Designing a nanobody against the UPF0102 protein AUJ55_10695

A tryptophan at the end of a helix was the landmark of this site on AUJ55_10695, a UPF0102 protein from Pseudomonadota. All the structures and binding effects described here were predicted, and none was measured.

The target sequence, possibly one domain of the protein, was: MGLLSHLRGRRGEDQVAQHCQTLGWTILGRNLRGRRGEIDLLALDGEIVVSVEVRLRGTLDQALESLTPTKVRRWIQTTEEMQARFSELWDRSIRLDLLILDRHGRLEHLRNVVQNDPSHPF

The starting nanobody was: QVQLQESGGGLVQAGGSLRLSCAASGSPISRYSVGWYRQAPGKEREFVAAILRGGDTTYADSVKGRFTISRDNAKNTVYLQMNSLKPEDTAVYYCAVKIGSFRPRLYWGQGTQVTVSS

Computed backbone of the complex, before any changes:
């Protein structure tokens, strides 16, 4: 997370939170820091724990290409760490979503961008 | 199918220590996230500590600095070292194994009683 991400986080995270509330999600926390990474927003969409990563920029393709196996592993691990801290969430299904906020204030919501754990393919 | 055997509970004076063990069979425990939870009479089961698949640990605020979770892969066992015990730590302690990430399953042990007297 660089300087640009910090600036985006303050404003973009508020807009993201409003978006998620409009969808009827229950927001569990924002800017959750784990041992190996951060979760920009954690929420419940019904019974599913949704872990949200927010990006400021660019194209859909650029956002998806930035999801390297290492970053995905870290994202999953950090999400699981948060689930353990909330005992009622530990056995809930998880979903990883991207929200892309461009500099014009437009928001694209990419649902379920990871379907497999790269470190446990079976 | 993984099977869990908890041990190490008992009666201890306040300020004392106990080490709980959660021995697994049927599958390597290193493949799973393992947590300790506790339930006092009349209360909801609450999180105590977890060791995640990658080896990272996390703790409830009420036990940080006093309890340590660890894993011994050779013995296929997860431990909870409990120091500076207080009467409010009195509970049945449960070991749980979480299998899977996106659609997980939990397996619970039978529980072991910890009683801390003043």
């Amino acid at each position: 997370m660089g300087l640009l991400s910090h600036l985006r986080g303050r404003r973009g995270e508020d807009q993201v939170a409003q978006h998620c509330q409009t969808l009827g999600w229950t927001i569990l926390g924002r800017n959750l820091r784990g041992r190996r990474g951060e979760i920009d927003l954690l929420a419940l969409d019904g019974e599913i724990v949704v872990s949200v990563e927010v990006r400021l920029r660019g194209t859909l393709d650029q956002a998806l290409e930035s999801l390297t196996p290492t970053k995905v592993r870290r994202w999953i691990q950090t999400t699981e760490e948060m689930q353990a801290r909330f005992s009622e969430l530990w056995d809930r299904s998880i979903r990883l979503d991207l929200l892309i906020l461009d500099r014009h204030g437009r928001l694209e919501h990419l649902r379920n961008v990871v379907q497999n754990d790269p470190s446990h393919p079976f | 199918q993984v099977q869990l055997q908890e041990s190490g509970g008992g009666l201890v004076q306040a300020g004392g220590s106990l080490r709980l063990s959660c021995a697994a069979s049927g599958s390597p425990i290193s493949r799973y996230s393992v947590g300790w939870y506790r339930q006092a009479p009349g209360k909801e089961r609450e999180f105590v500590a977890a060791i995640l698949r990658g080896g990272d640990t996390t703790y409830a605020d009420s036990v940080k600095g006093r309890f340590t979770i660890s894993r011994d892969n050779a013995k296929n066992t997860v431990y909870l070292q409990m120091n500076s015990l207080k009467p409010e730590d009195t509970a049945v302690y449960y070991c749980a194994v979480k299998i899977g990430s996106f659609r997980p399953r939990l397996y619970w042990g039978q529980g072991t009683q910890v009683t801390v007297s003043s």

Numbering ran sequentially along each chain, without any antibody convention. The tryptophan, target W90, lay against binder Y37, K98 and L106. The binder's CDR2 faced the charged target residues R35, E80 and E81, while F102 in its CDR3 reached a largely hydrophobic patch. A script chose replacements in the binder, and each candidate was compared with the best design so far, the template.

For G35M+F102M, the predicted consequence for complex formation was a loss. Binder M35 packed against target W90, which glycine had only grazed. Binder F102 had nestled among target I76, I94, L96 and V114 through D117, and methionine kept only part of that packing. A flexible chain may have filled the patch less well than a ring.

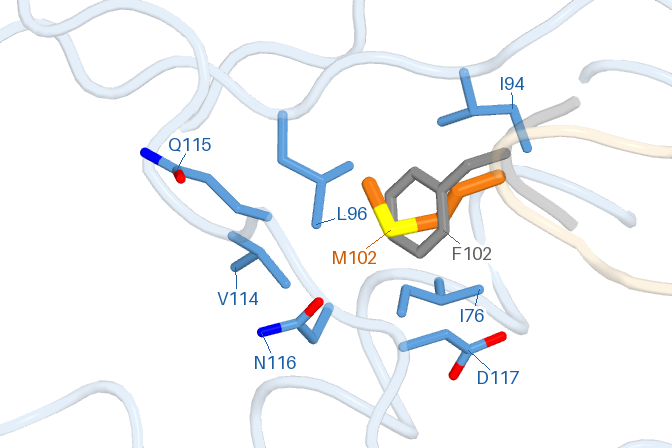
F102M is shown with target I76, I94, L96 and V114 through D117, with the old side chain gray, the new one orange and target residues blue. Throughout, dashed lines are the polar contacts of just the one model drawn; the discussion ignores those that don't recur across predictions.

R53L+T58Q left the nanobody a far weaker predicted binder, with no reliable docking. Binder R53 had formed salt bridges with target E80 and D117, which leucine could not, and T58 had hydrogen-bonded to target R85. Either change could have mattered.

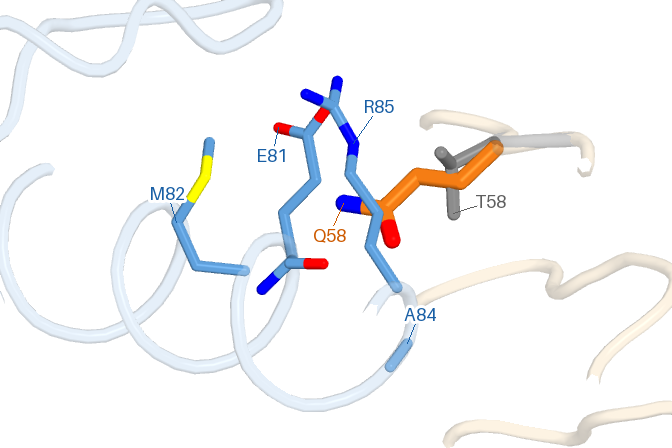
T58Q, laid onto the earlier pose, is shown with target E81, M82, A84 and R85.

Variant G35M+F102Y behaved as a severely compromised binder in the prediction, without a dependable pose. M35 had still allowed docking alongside M102, so suspicion fell on the tyrosine, whose hydroxyl may have been awkward in the hydrophobic patch.

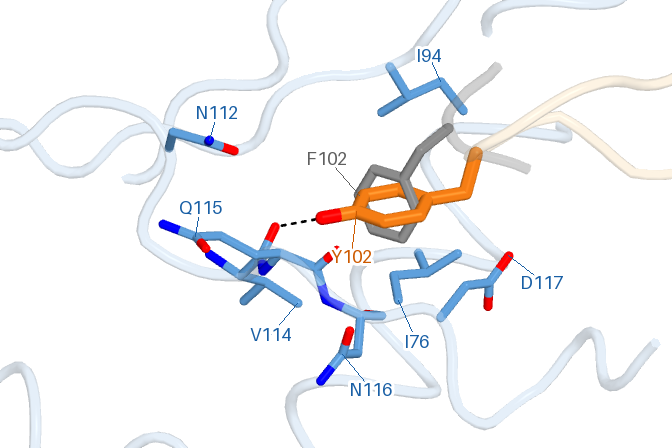
F102Y is shown with target I76, I94, N112 and V114 through D117.

With L52G+F102Y, modelled target engagement was greatly reduced, and the binder's position was again uncertain. Glycine removed the side chain that had rested on target E81, though the tyrosine was a shared suspect.

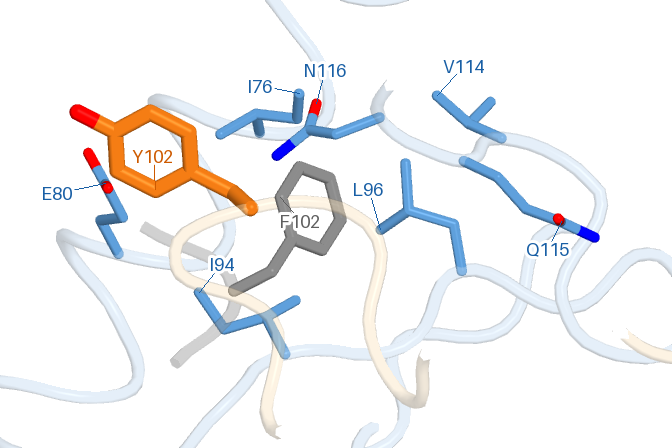
F102Y is shown with target I76, E80, I94, L96 and V114 through N116.

Bearing G54L+R103Y, the nanobody was predicted to bind more strongly. Binder G54 had made no lasting contact, whereas leucine packed against target R36 and Q77, with a backbone hydrogen bond to target R35. Position 103 only brushed target S93 before and after. Binder F47, T58 and Y59 also gained contacts with target S87. The leucine offered the more visible explanation, but was not tested alone. This pair became the template.

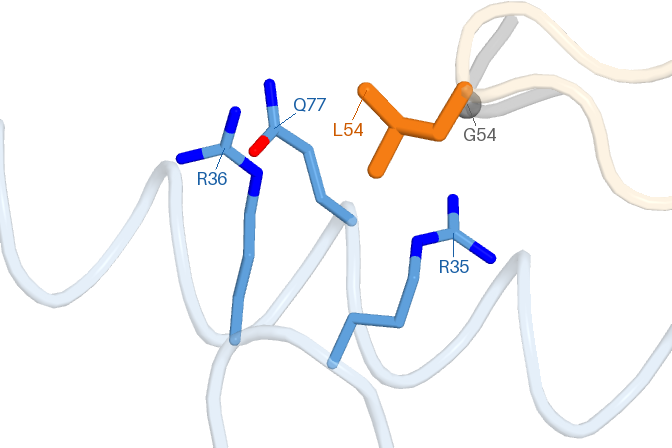
G54L is shown with target R35, R36 and Q77, with the old binder laid onto the new pose.

What S33G+R53G did to predicted binding was weaken it. Binder position 33 lost most of its contact with target W90, and position 53 lost its salt bridges to target E80 and D117. The arginine plausibly suited that acidic stretch.

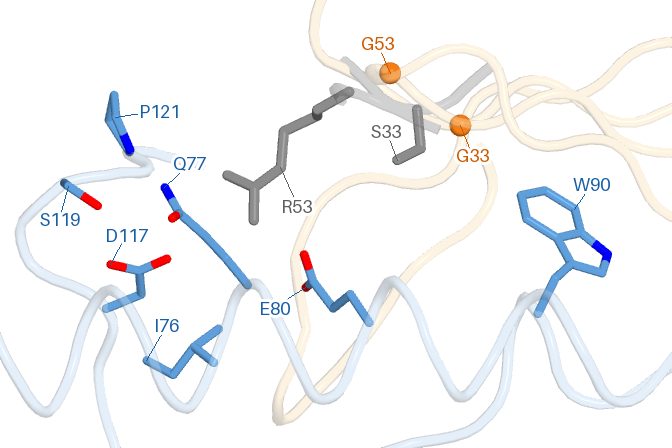
R53G and S33G are shown with target residues including E80, W90 and D117.

For L52H+D56Q, the computed consequence was a large loss in complex formation. Histidine packed against target E80 and A84, as leucine had. Glutamine traded the aspartate's salt bridge with target R35 for a hydrogen bond to the backbone of target E81. The salt bridge may have been worth more than relief from the like charge of E81.

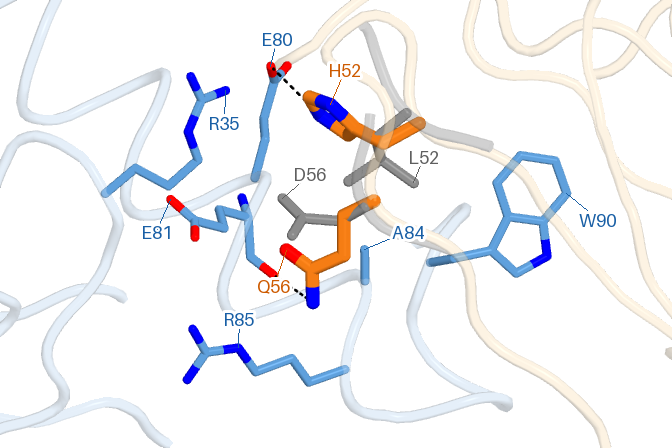
D56Q and L52H are shown with target residues including R35, E80, E81 and A84.

G35H+F102Y left a much weaker predicted binder that found no convincing placement. Histidine added bulk where glycine had skimmed target W90. Tyrosine at 102 had now accompanied a lost pose with each partner, which was suggestive, although it never appeared alone.

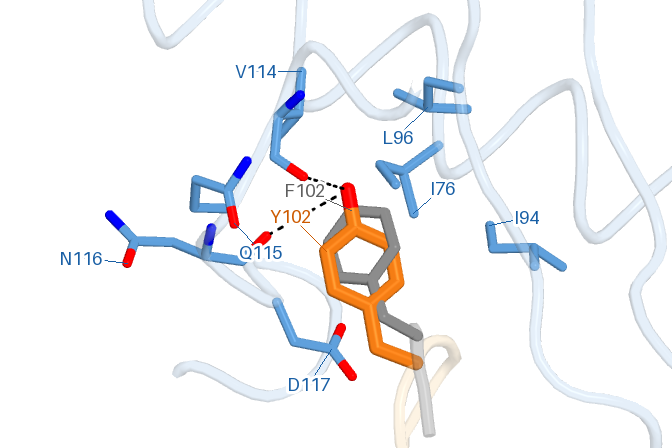
F102Y is shown with target I76, I94, L96 and V114 through D117.

Variant Y59S behaved as a compromised binder in the model. The backbone hydrogen bond from binder 59 to target S87 disappeared, as did hydrogen bonds from binder Y37 to target W90 and D91. Serine has the same backbone, so the ring may have helped position this part of the binder.

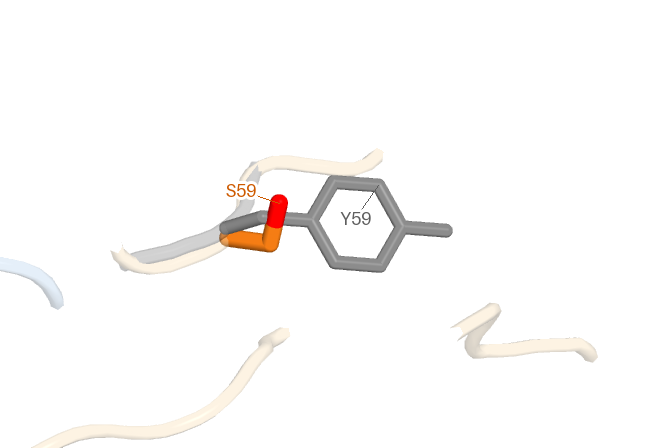
Y59S is shown with the old binder laid onto the new pose and no target residue close enough to draw.

With G55Y, predicted engagement was reduced. Neither residue held a contact with the target, but elsewhere binder S33 came away from target W90 and binder T58 from target S87. The CDR2 turn may have needed glycine's flexibility.

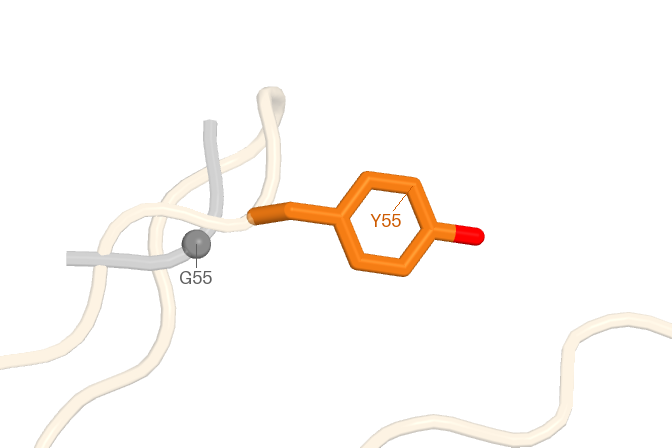
G55Y is shown with no target residue close enough to draw.

Bearing Y32F, the nanobody was expected to bind about as strongly as the template, which was retained. Binder Y32 had leaned on target F122 and phenylalanine did not, so that contact and the hydroxyl both seemed dispensable.

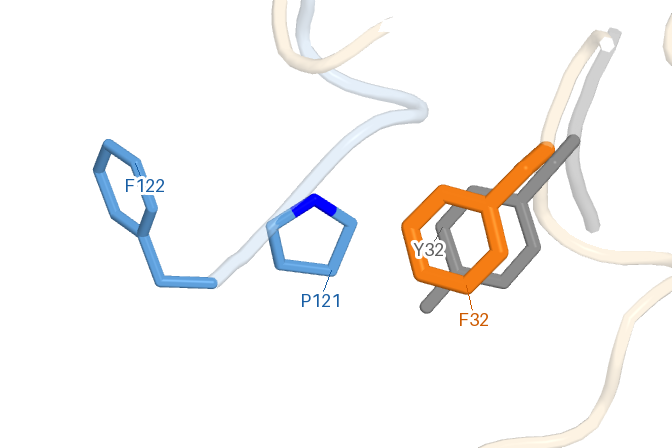
Y32F is shown with target P121 and F122.

What Y59V+F102Q did to modelled binding was weaken it. Valine lost the backbone bond to target S87. Glutamine hydrogen-bonded to the backbone of target V114 but gave up the ring's broad packing, probably a poor trade on a hydrophobic surface.

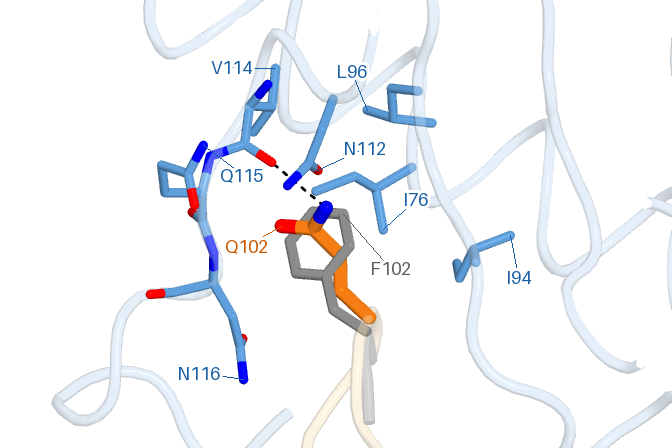
F102Q is shown with target residues including I76, I94, L96 and V114.

For S33N+S101L, the predicted consequence was a loss in complex formation. Asparagine stayed against target W90 and added a hydrogen bond to target E80. Leucine exchanged serine's hydrogen bonds to target E80 and D117 for packing on target I76, E80 and I94. It also gained a backbone bond to I94, while binder F102 lost its own and some packing. The contacts did not single out a culprit.

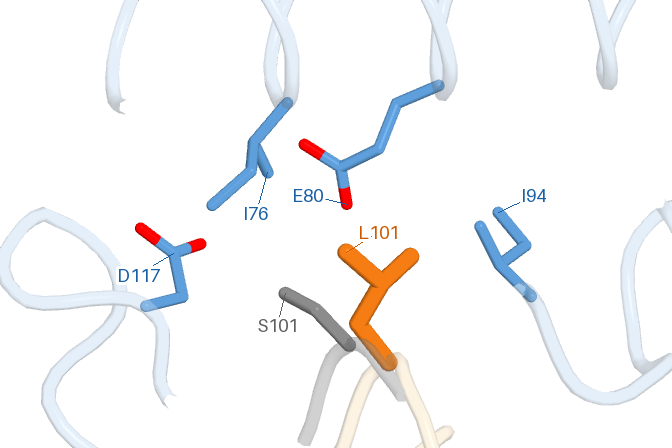
S101L is shown with target I76, E80, I94 and D117.

Y32G left the nanobody a far weaker predicted binder. Contact with target F122 vanished, the pose shifted, and binder Y59 and S101 lost hydrogen bonds to the target. Since phenylalanine had lost the F122 contact harmlessly, the ring probably mattered as support for the binder's own loops.

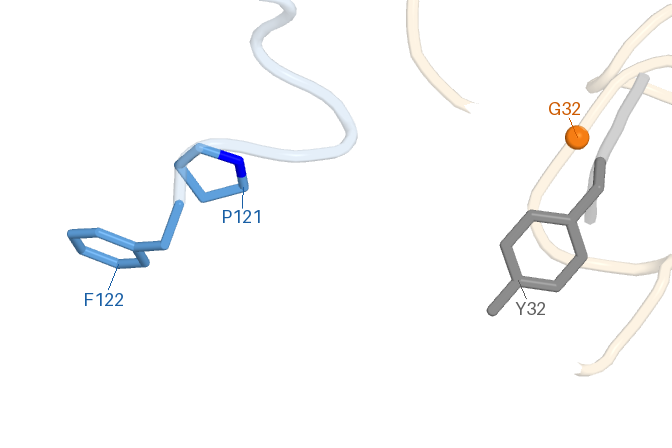
Y32G is shown with target P121 and F122.

Variant Y59F+S101L behaved as an improved binder in the prediction. Binder F59 kept a ring and the backbone bond to target S87. Binder L101 replaced serine's hydrogen bonds with packing against target I76, E80 and D117, and binder F47 reached target E88. The same leucine had fared worse alongside S33N, so its value apparently depended on its partner. Both replacements entered the template.

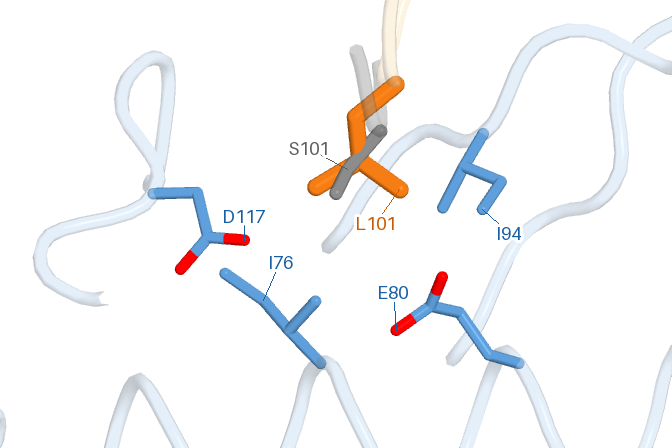
S101L is shown with target I76, E80, I94 and D117.

With R31D, computed engagement was comparable to that of the template, which stayed unchanged. Aspartate touched target F122, where arginine had no stable contact, while binder F47 and F59 lost contacts with target E88 and S87. Charge here seemed to matter little.

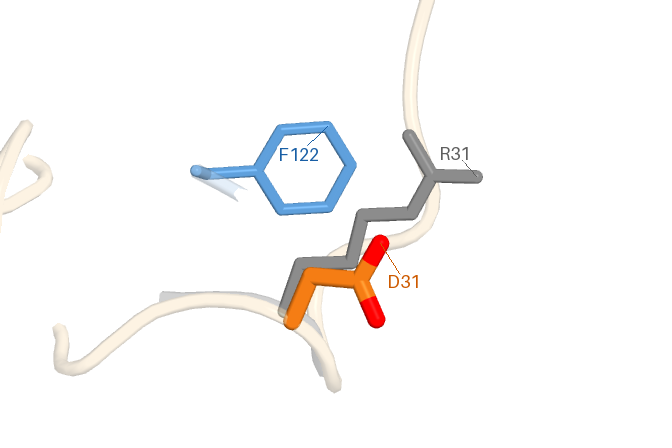
R31D is shown with target F122.

Bearing V34L+F102V, the nanobody was predicted to bind much less strongly. Binder position 34 hardly met target W90 either way. Binder V102 packed only on target Q115, losing target I76, I94, V114 and N116. Valine was probably too short for the patch, though L34 could also have disturbed the fold.

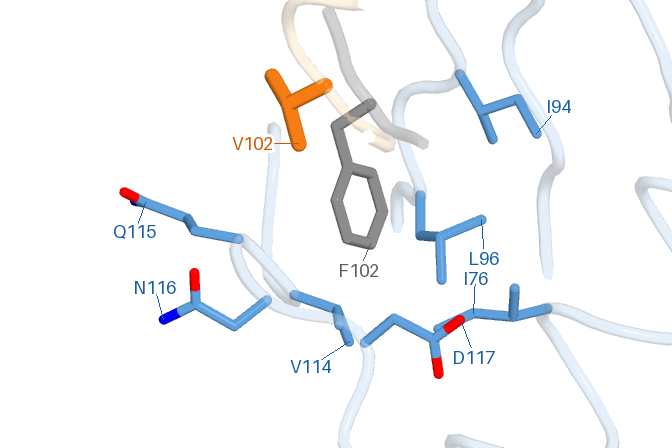
F102V is shown with target I76, I94, L96 and V114 through D117.

What P104A did to predicted binding was strengthen it. Proline had rested against target R92 and S93. Alanine kept the S93 contact and added a backbone hydrogen bond to it, plausibly because it has the amide hydrogen that proline lacks. Binder K98 gained hydrogen bonds to target Q83 and the backbone of target R92, although binder F102 lost its backbone bond to target I94. This candidate became the template.

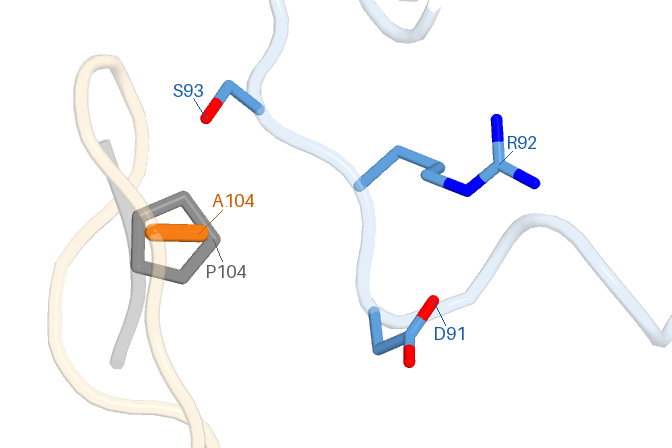
P104A is shown with target D91, R92 and S93.

For G35L+D56Y, the modelled consequence was a large loss in complex formation. Binder L35 pressed against target W90, while binder Y37 lost its hydrogen bond and packing there, as though crowded out. Binder Y56 still contacted target R35, but a hydrogen bond replaced the salt bridge. Either could have been costly.

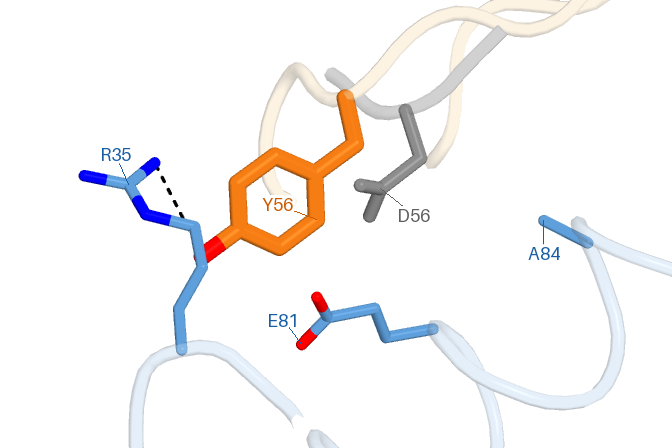
D56Y is shown with target R35, E81 and A84.

The best design therefore carried G54L+Y59F+S101L+R103Y+P104A. It was predicted to bind far better than the start, through a confidently modelled interface.

Its sequence was: QVQLQESGGGLVQAGGSLRLSCAASGSPISRYSVGWYRQAPGKEREFVAAILRLGDTTFADSVKGRFTISRDNAKNTVYLQMNSLKPEDTAVYYCAVKIGLFYARLYWGQGTQVTVSS

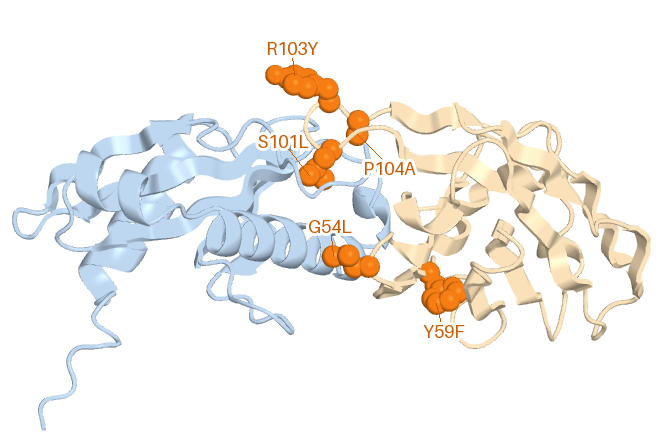
The final complex is shown with the target pale blue, the binder pale orange and the changed side chains as orange spheres.

The predictions favored surrounding target W90 with binder S33, Y37, F47, A50, K98 and L106, while keeping glycine at binder 35. Along the target helix and nearby loop, they favored charge complementarity, with binder R53 facing target E80 and binder D56 facing target R35. Leucines at binder 52 and 54 supplied packing there. In CDR3, they favored phenylalanine at 102 against target I94 and V114 through N116, leucine at 101 when paired with F59, and alanine at 104, whose backbone could bond to target S93.

They also favored aromatic rings at binder 32 and 59 and glycine at 55, probably for support and loop shape. The changes to avoid were bulk at binder 35, loss of charge at 53 or 56, and smaller or more polar residues at 102, although each of those warnings came from paired replacements.